Side-chain swaps in a minibinder against nitrite reductase

The target was nitrite reductase from Pseudomonadota, possibly a single domain of it: MEWLALGSIEEIPALGGRYVDTPQGQIAILRNENDEIFAVSNRCPHRGGPLSEGFVSGKIVFCPLHNWQIDLEKGEAMAPDHGCVKTFPVKIEDQQVWLGLVGVTP

The starting design was this 82-residue minibinder: PSEELRRLLEEQALAYKRLMERIRRRARERGGYSGVSLEEFRRFRRPYMRAHRRLMRFFRENGISDEESARLLWEPLKRALQ

The site centred on the target's F55 and F62, which lie on strands, and a loop carrying P64, L65 and H66. The binder laid three helices across this patch. Its third helix also reached the target's H46, R47 and P50, while the loop after its first helix met the target's A14, L15 and E33.

All structures and outcomes here were computed, and none was confirmed by experiment. Each variant was made from the running best and compared with it.

The first swap was Y33P, in the binder's loop, where the tyrosine had rested against the target's A14 and E33. The variant was a far better predicted binder and became the running best. Proline kept those contacts and added the target's L15. Its ring restricts the backbone and offers a compact nonpolar surface, so it probably held the loop in a shape that suited the leucine.

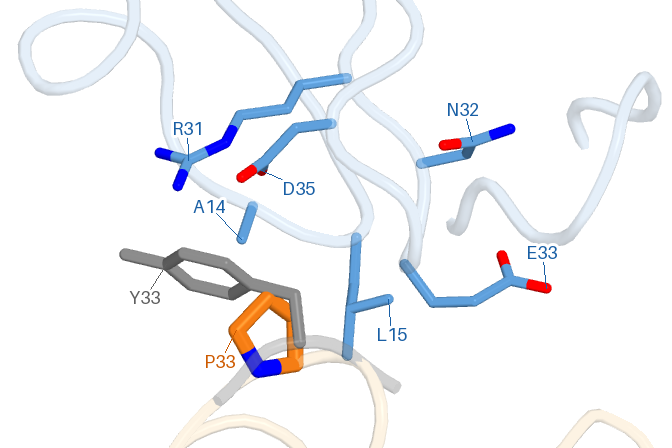
Y33P beside target A14, L15 and E33, with the old side chain in gray, the new one in orange and the target's residues in blue. In every panel, a dashed line is a polar contact in that particular model; a bond that most other predictions lack is treated as absent in the text.

Y16H changed a helix 1 tyrosine that hydrogen-bonded to the backbone of the target's E53 and leaned on its P64. The result was a large predicted loss. Histidine kept the hydrogen bond but no longer touched P64, and other contacts shifted, including those of the binder's Y48. The smaller, more polar ring probably could not cover the proline while making that bond.

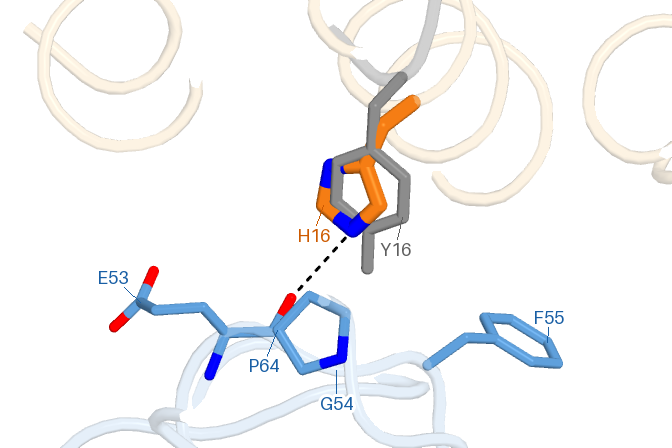
Y16H with target E53, G54, F55 and P64.

In helix 3, L77F replaced a leucine that also lay against the target's P64. This variant underperformed badly in silico. Phenylalanine touched the target's E53 and L65 as well as P64, while the binder's W74 came away from E53. The ring may have crowded a space that leucine already filled well, though the contacts alone did not establish that.

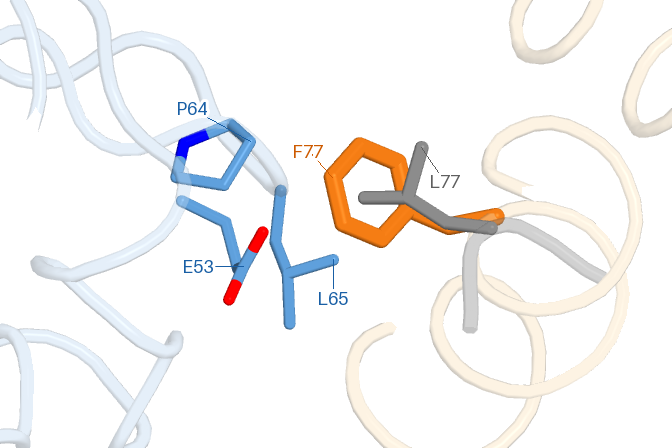
L77F with target E53, P64 and L65.

F41W enlarged a helix 2 residue that sat on the target's F55 and F62. Predicted binding was about the same, and the swap was not kept. Tryptophan met the same aromatic pair, so its extra bulk seemed to add little. The binder's Y48 lost its contacts with the target's P64 and N67 at no apparent net cost.

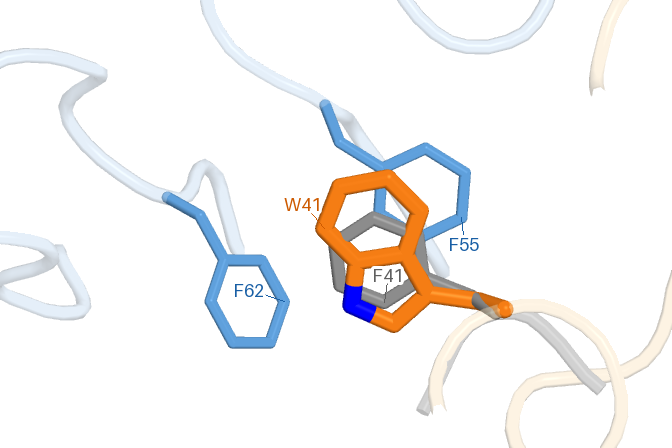
F41W with target F55 and F62.

D66S altered a helix 3 aspartate that lay against the target's H46 and hydrogen-bonded to it. By the model, the variant was much less likely to bind. Serine bonded to the target's R47 instead, and the binder's W74 lost touch with the target's E53. A carboxylate suits a spot lined by histidine and arginine, and a short neutral hydroxyl was probably a poor substitute.

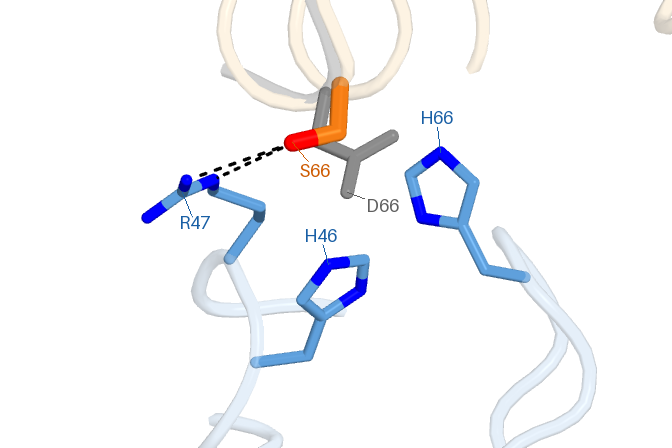
D66S with target H46, R47 and H66.

Back in helix 1, M20I replaced a methionine in contact with the target's F55. It gave a poorer predicted binder. Isoleucine made no lasting contact with the target, probably because a shorter side chain that branches near the backbone lacks methionine's flexible reach.

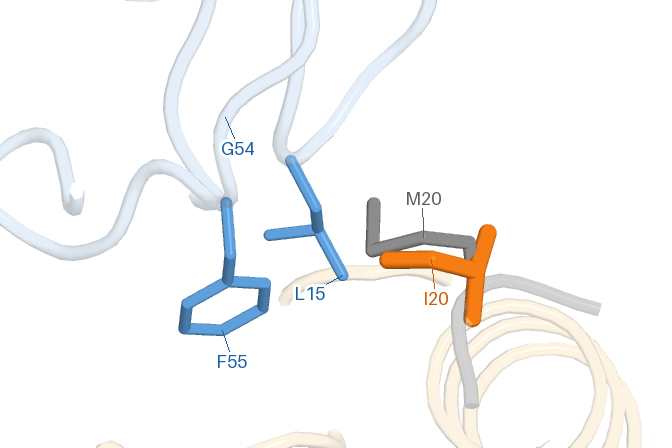
M20I with target L15, G54 and F55.

F41M returned to the phenylalanine that sat on the target's F55 and F62. This was a predicted gain, and it joined P33 in the running best. Methionine touched only F55, but the binder's Y16 gained a hydrogen bond to that residue's backbone, and the binder's R45 settled against it too. Meanwhile the binder's L38 left the target's F62, and its Y48 left the target's P64 and N67. A flexible side chain may have let the helices sit more closely around F55.

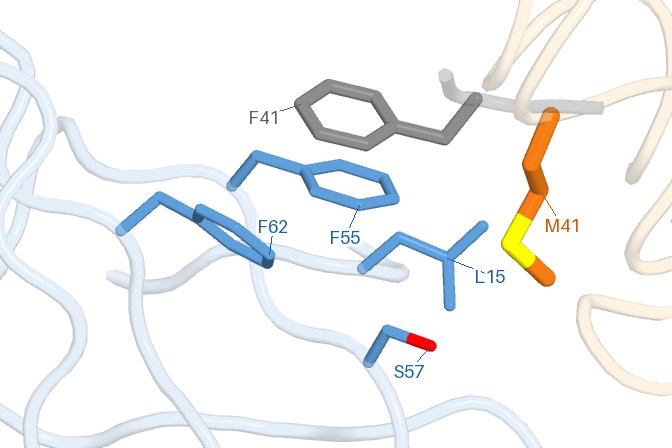
F41M with target L15, F55, S57 and F62.

P33I exchanged the loop proline, which touched the target's A14, L15 and E33. The variant was a far poorer predicted binder. Isoleucine kept A14 and E33 and reached the target's R31 and D35, but missed L15. The binder's V36 also left L15, and its R24 lost a hydrogen bond to the A14 backbone. Since neither tyrosine nor isoleucine engaged L15, proline's shape likely mattered more than hydrophobicity alone.

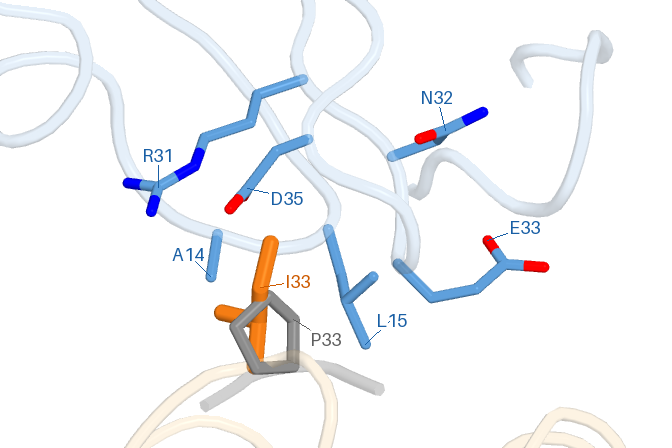
P33I with target A14, L15, R31, E33 and D35.

I23R put arginine in place of a helix 1 isoleucine nestled against the target's L15 and F55. The predicted loss was large, and the binder could no longer be placed reliably on the target. That left no new contacts to interpret, but burying a long, charged side chain between nonpolar residues was the likely problem.

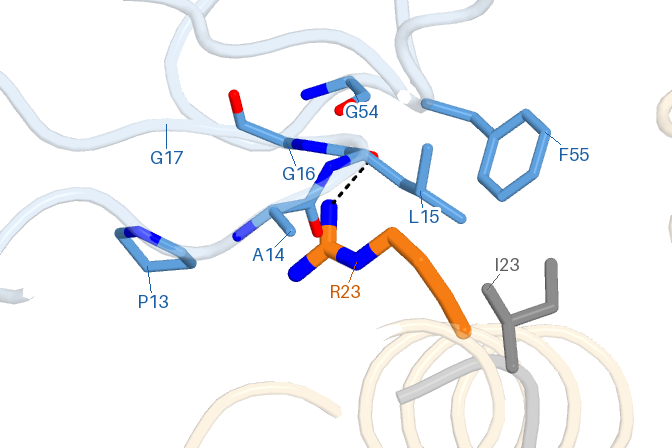
I23R with target residues including A14, L15, G54 and F55.

Next came D66Q, at the aspartate that bonded to the target's H46. It underperformed by a wide margin in silico, and its position on the target was uncertain. Glutamine can form hydrogen bonds, but it is longer than aspartate and, like serine, uncharged. Both results suggested a need for aspartate's charge, its particular reach, or both.

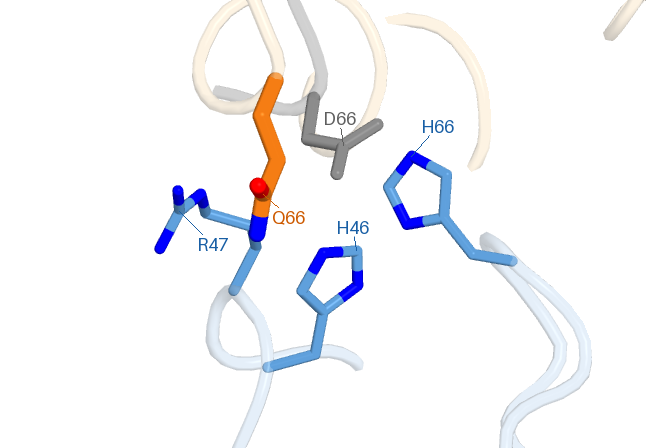
D66Q, laid onto the earlier design's pose, with target H46, R47 and H66.

D66Y and W74L were made together in helix 3. The aspartate had held the target's H46, and the tryptophan had covered the target's P50, E53 and L65. The pair left the design far less likely to bind, by the model, with no dependable binding arrangement. This variant could not separate the two swaps, although the earlier results at position 66 made losing the aspartate a plausible cause.

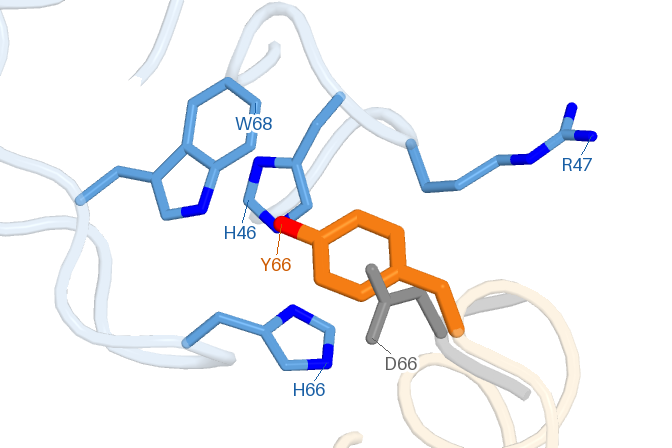
D66Y with target H46, R47, H66 and W68.

F44I changed a helix 2 phenylalanine that had no persistent contact with the target. It produced a large predicted loss. Isoleucine made no such contact either, so the interface did not explain the result. The ring may have supported the binder's own fold.

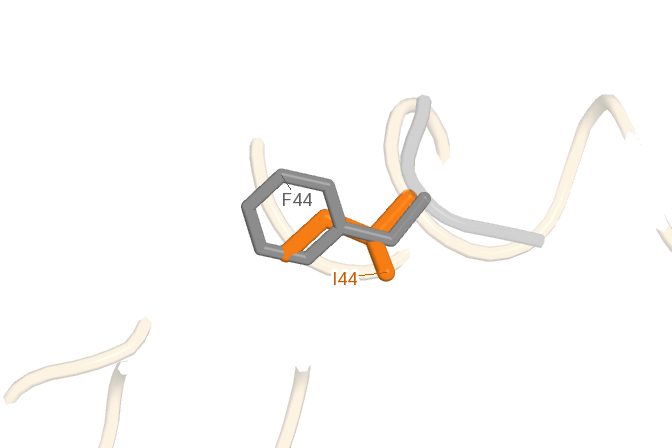
F44I, with no target residue near enough to be drawn.

E67N replaced a helix 3 glutamate that only grazed the target's R47. The variant was a much poorer predicted binder, even though asparagine lay against R47 and hydrogen-bonded to it. Opposite charges attract without close contact, so the glutamate's charge near that arginine may have been worth more than a neutral hydrogen bond.

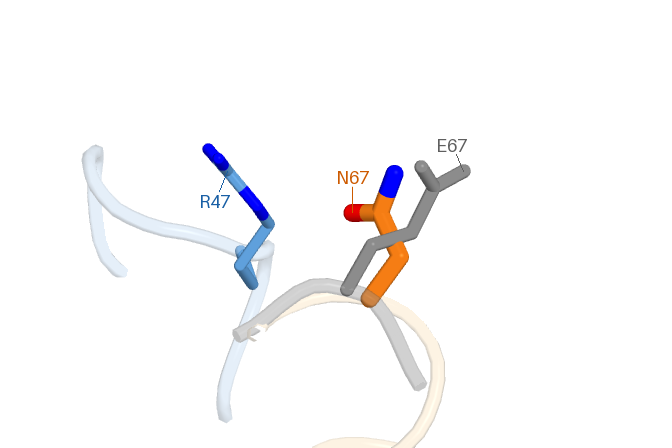
E67N with target R47.

L19A in helix 1 was paired with F58Y in helix 2, and neither original residue touched the target consistently. The variant outperformed the running best in silico, so both swaps were carried forward with P33 and M41. Neither new residue made a steady contact in this comparison, which left the gain unexplained. A change in how the binder's helices fitted together was possible, but neither swap could be credited alone.

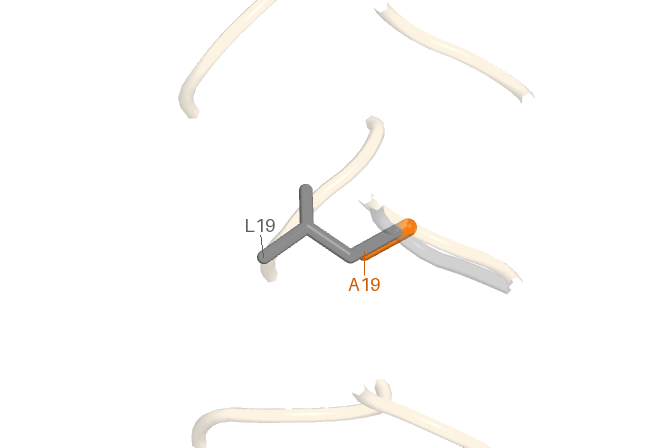
L19A, with no target residue near enough to be drawn.

R45G removed a helix 2 side chain that lay along the target's F55. By the model, binding became much less likely. Glycine had no lasting contact with the target. Arginine's long aliphatic stem can cover an aromatic ring, and glycine tends to loosen helices, so both lost packing and a less stable helix may have contributed.

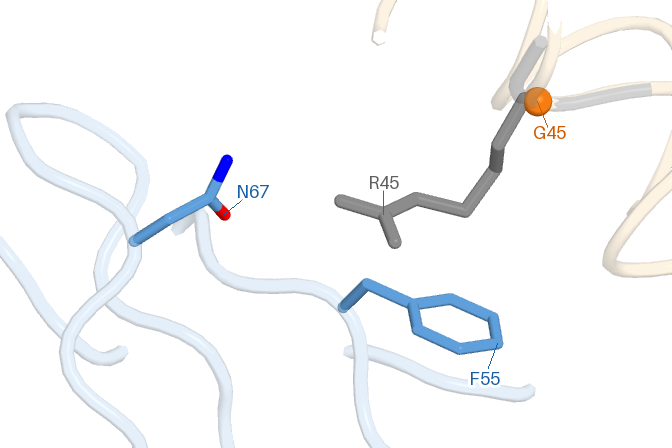
R45G with target F55 and N67.

Y16F took the hydroxyl off the tyrosine, which by then bonded to the backbone of the target's E53 and F55 and rested on its P64. A large predicted loss followed. Phenylalanine touched F55 and P64 but could not make the hydrogen bonds. Histidine had kept polar bonding and lost the packing, and phenylalanine did the reverse, so the position appeared to need both.

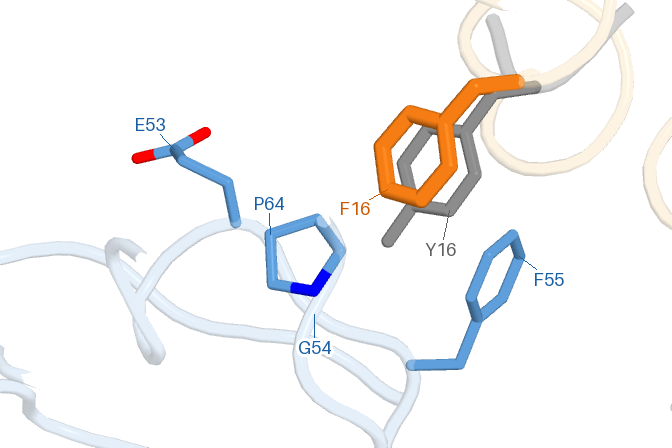
Y16F with target E53, G54, F55 and P64.

M41F restored the starting residue where methionine was now touching the target's L15 and F55. It gave a better predicted binder and became the running best. The ring spread across the target's F55, V56, S57 and F62. The binder's R45 also reached F62, while its L81 left the target's E53. Methionine had been favored before L19A and F58Y arrived, so that pair probably changed how helix 2 met the strands. A preference found in one background need not hold in another.

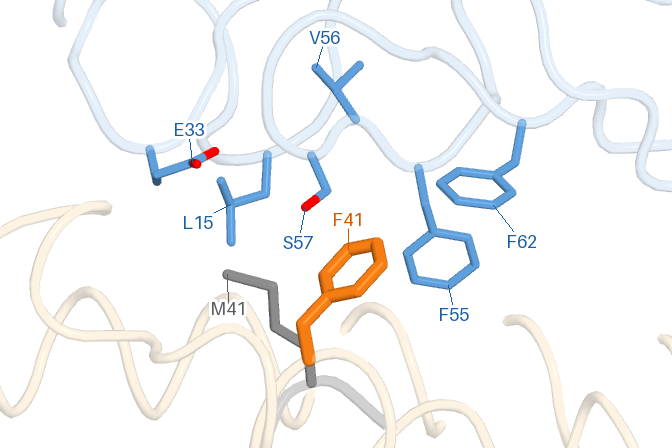
M41F with target L15, F55, V56, S57 and F62.

R45Q and Y48L came together in helix 2. The arginine had lain over the target's F55 and F62 and hydrogen-bonded to its N67, while the tyrosine only brushed the target's P64 and N67. The variant strongly underperformed in silico. Both new residues touched only F55, and the binder's H52 also lost N67, although its F41 and L81 picked up the target's L15 and E53, respectively. Withdrawal from N67 may have mattered, but the effects of the two swaps could not be separated.

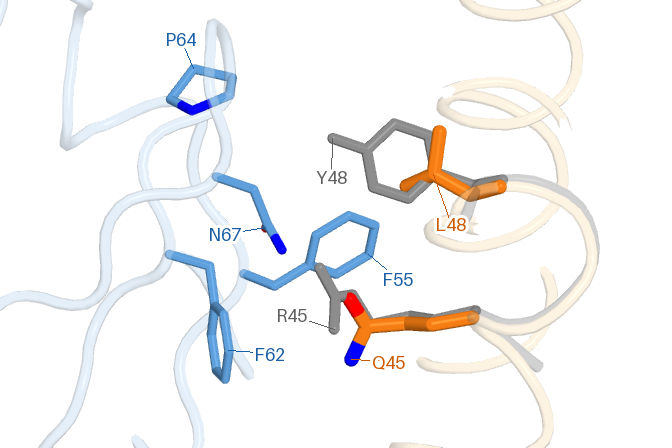
R45Q and Y48L with target F55, F62, P64 and N67.

W74L was then made alone, at the tryptophan covering the target's P50, E53 and L65. Predicted binding was essentially unchanged, and tryptophan stayed. Leucine kept P50 and L65 and gave up E53, suggesting that the nonpolar contacts were the useful ones. This also pointed to D66Y as the likelier culprit in the earlier double swap, though the background had changed since.

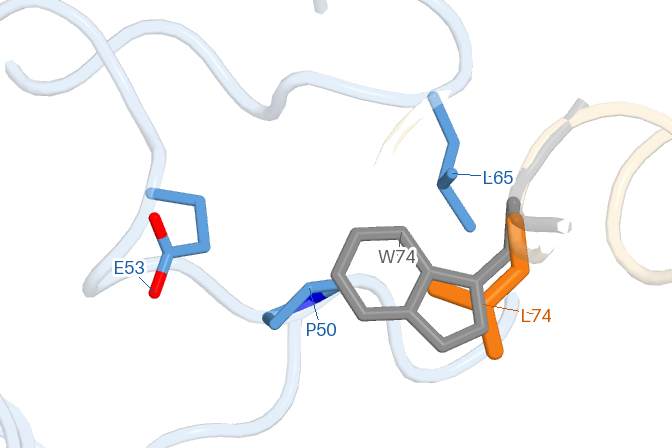
W74L with target P50, E53 and L65.

The best design overall carried Y33P, L19A and F58Y, with position 41 back at phenylalanine. It was a far better predicted binder than the start, with a confidently modelled interface in which its A19 did touch the target's F55. Its sequence was: PSEELRRLLEEQALAYKRAMERIRRRARERGGPSGVSLEEFRRFRRPYMRAHRRLMRYFRENGISDEESARLLWEPLKRALQ

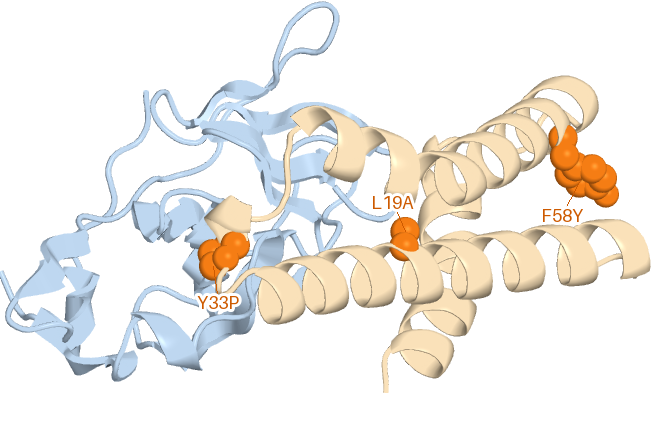
The whole final complex, with the target in pale blue, the binder in pale orange and the side chains that differ from the start as orange spheres.

The predictions favored a binder that covered the target's L15, F55 and P64 with well-fitted nonpolar side chains. On the binder, that meant isoleucine at 23, methionine's reach at 20, leucine at 77 and a loop proline at 33. Position 16 called for tyrosine, with its ring on the target's P64 and its hydroxyl bonded to the target's backbone. Near the target's H46 and R47, the model preferred the binder's acidic D66 and E67, and it favored keeping the binder's long R45 across the target's F55, F62 and N67. Binder positions 41 and 74 were more tolerant of other sizeable hydrophobic residues, with the best choice at 41 depending on the rest of the design.

The predictions argued against a positive charge at binder position 23, a bulky ring at 77, a shorter branched residue at 20 and glycine at 45. They also disfavored neutralizing either acid, even in exchange for a new hydrogen bond, and treating the binder's F44 as expendable because it lay off the interface.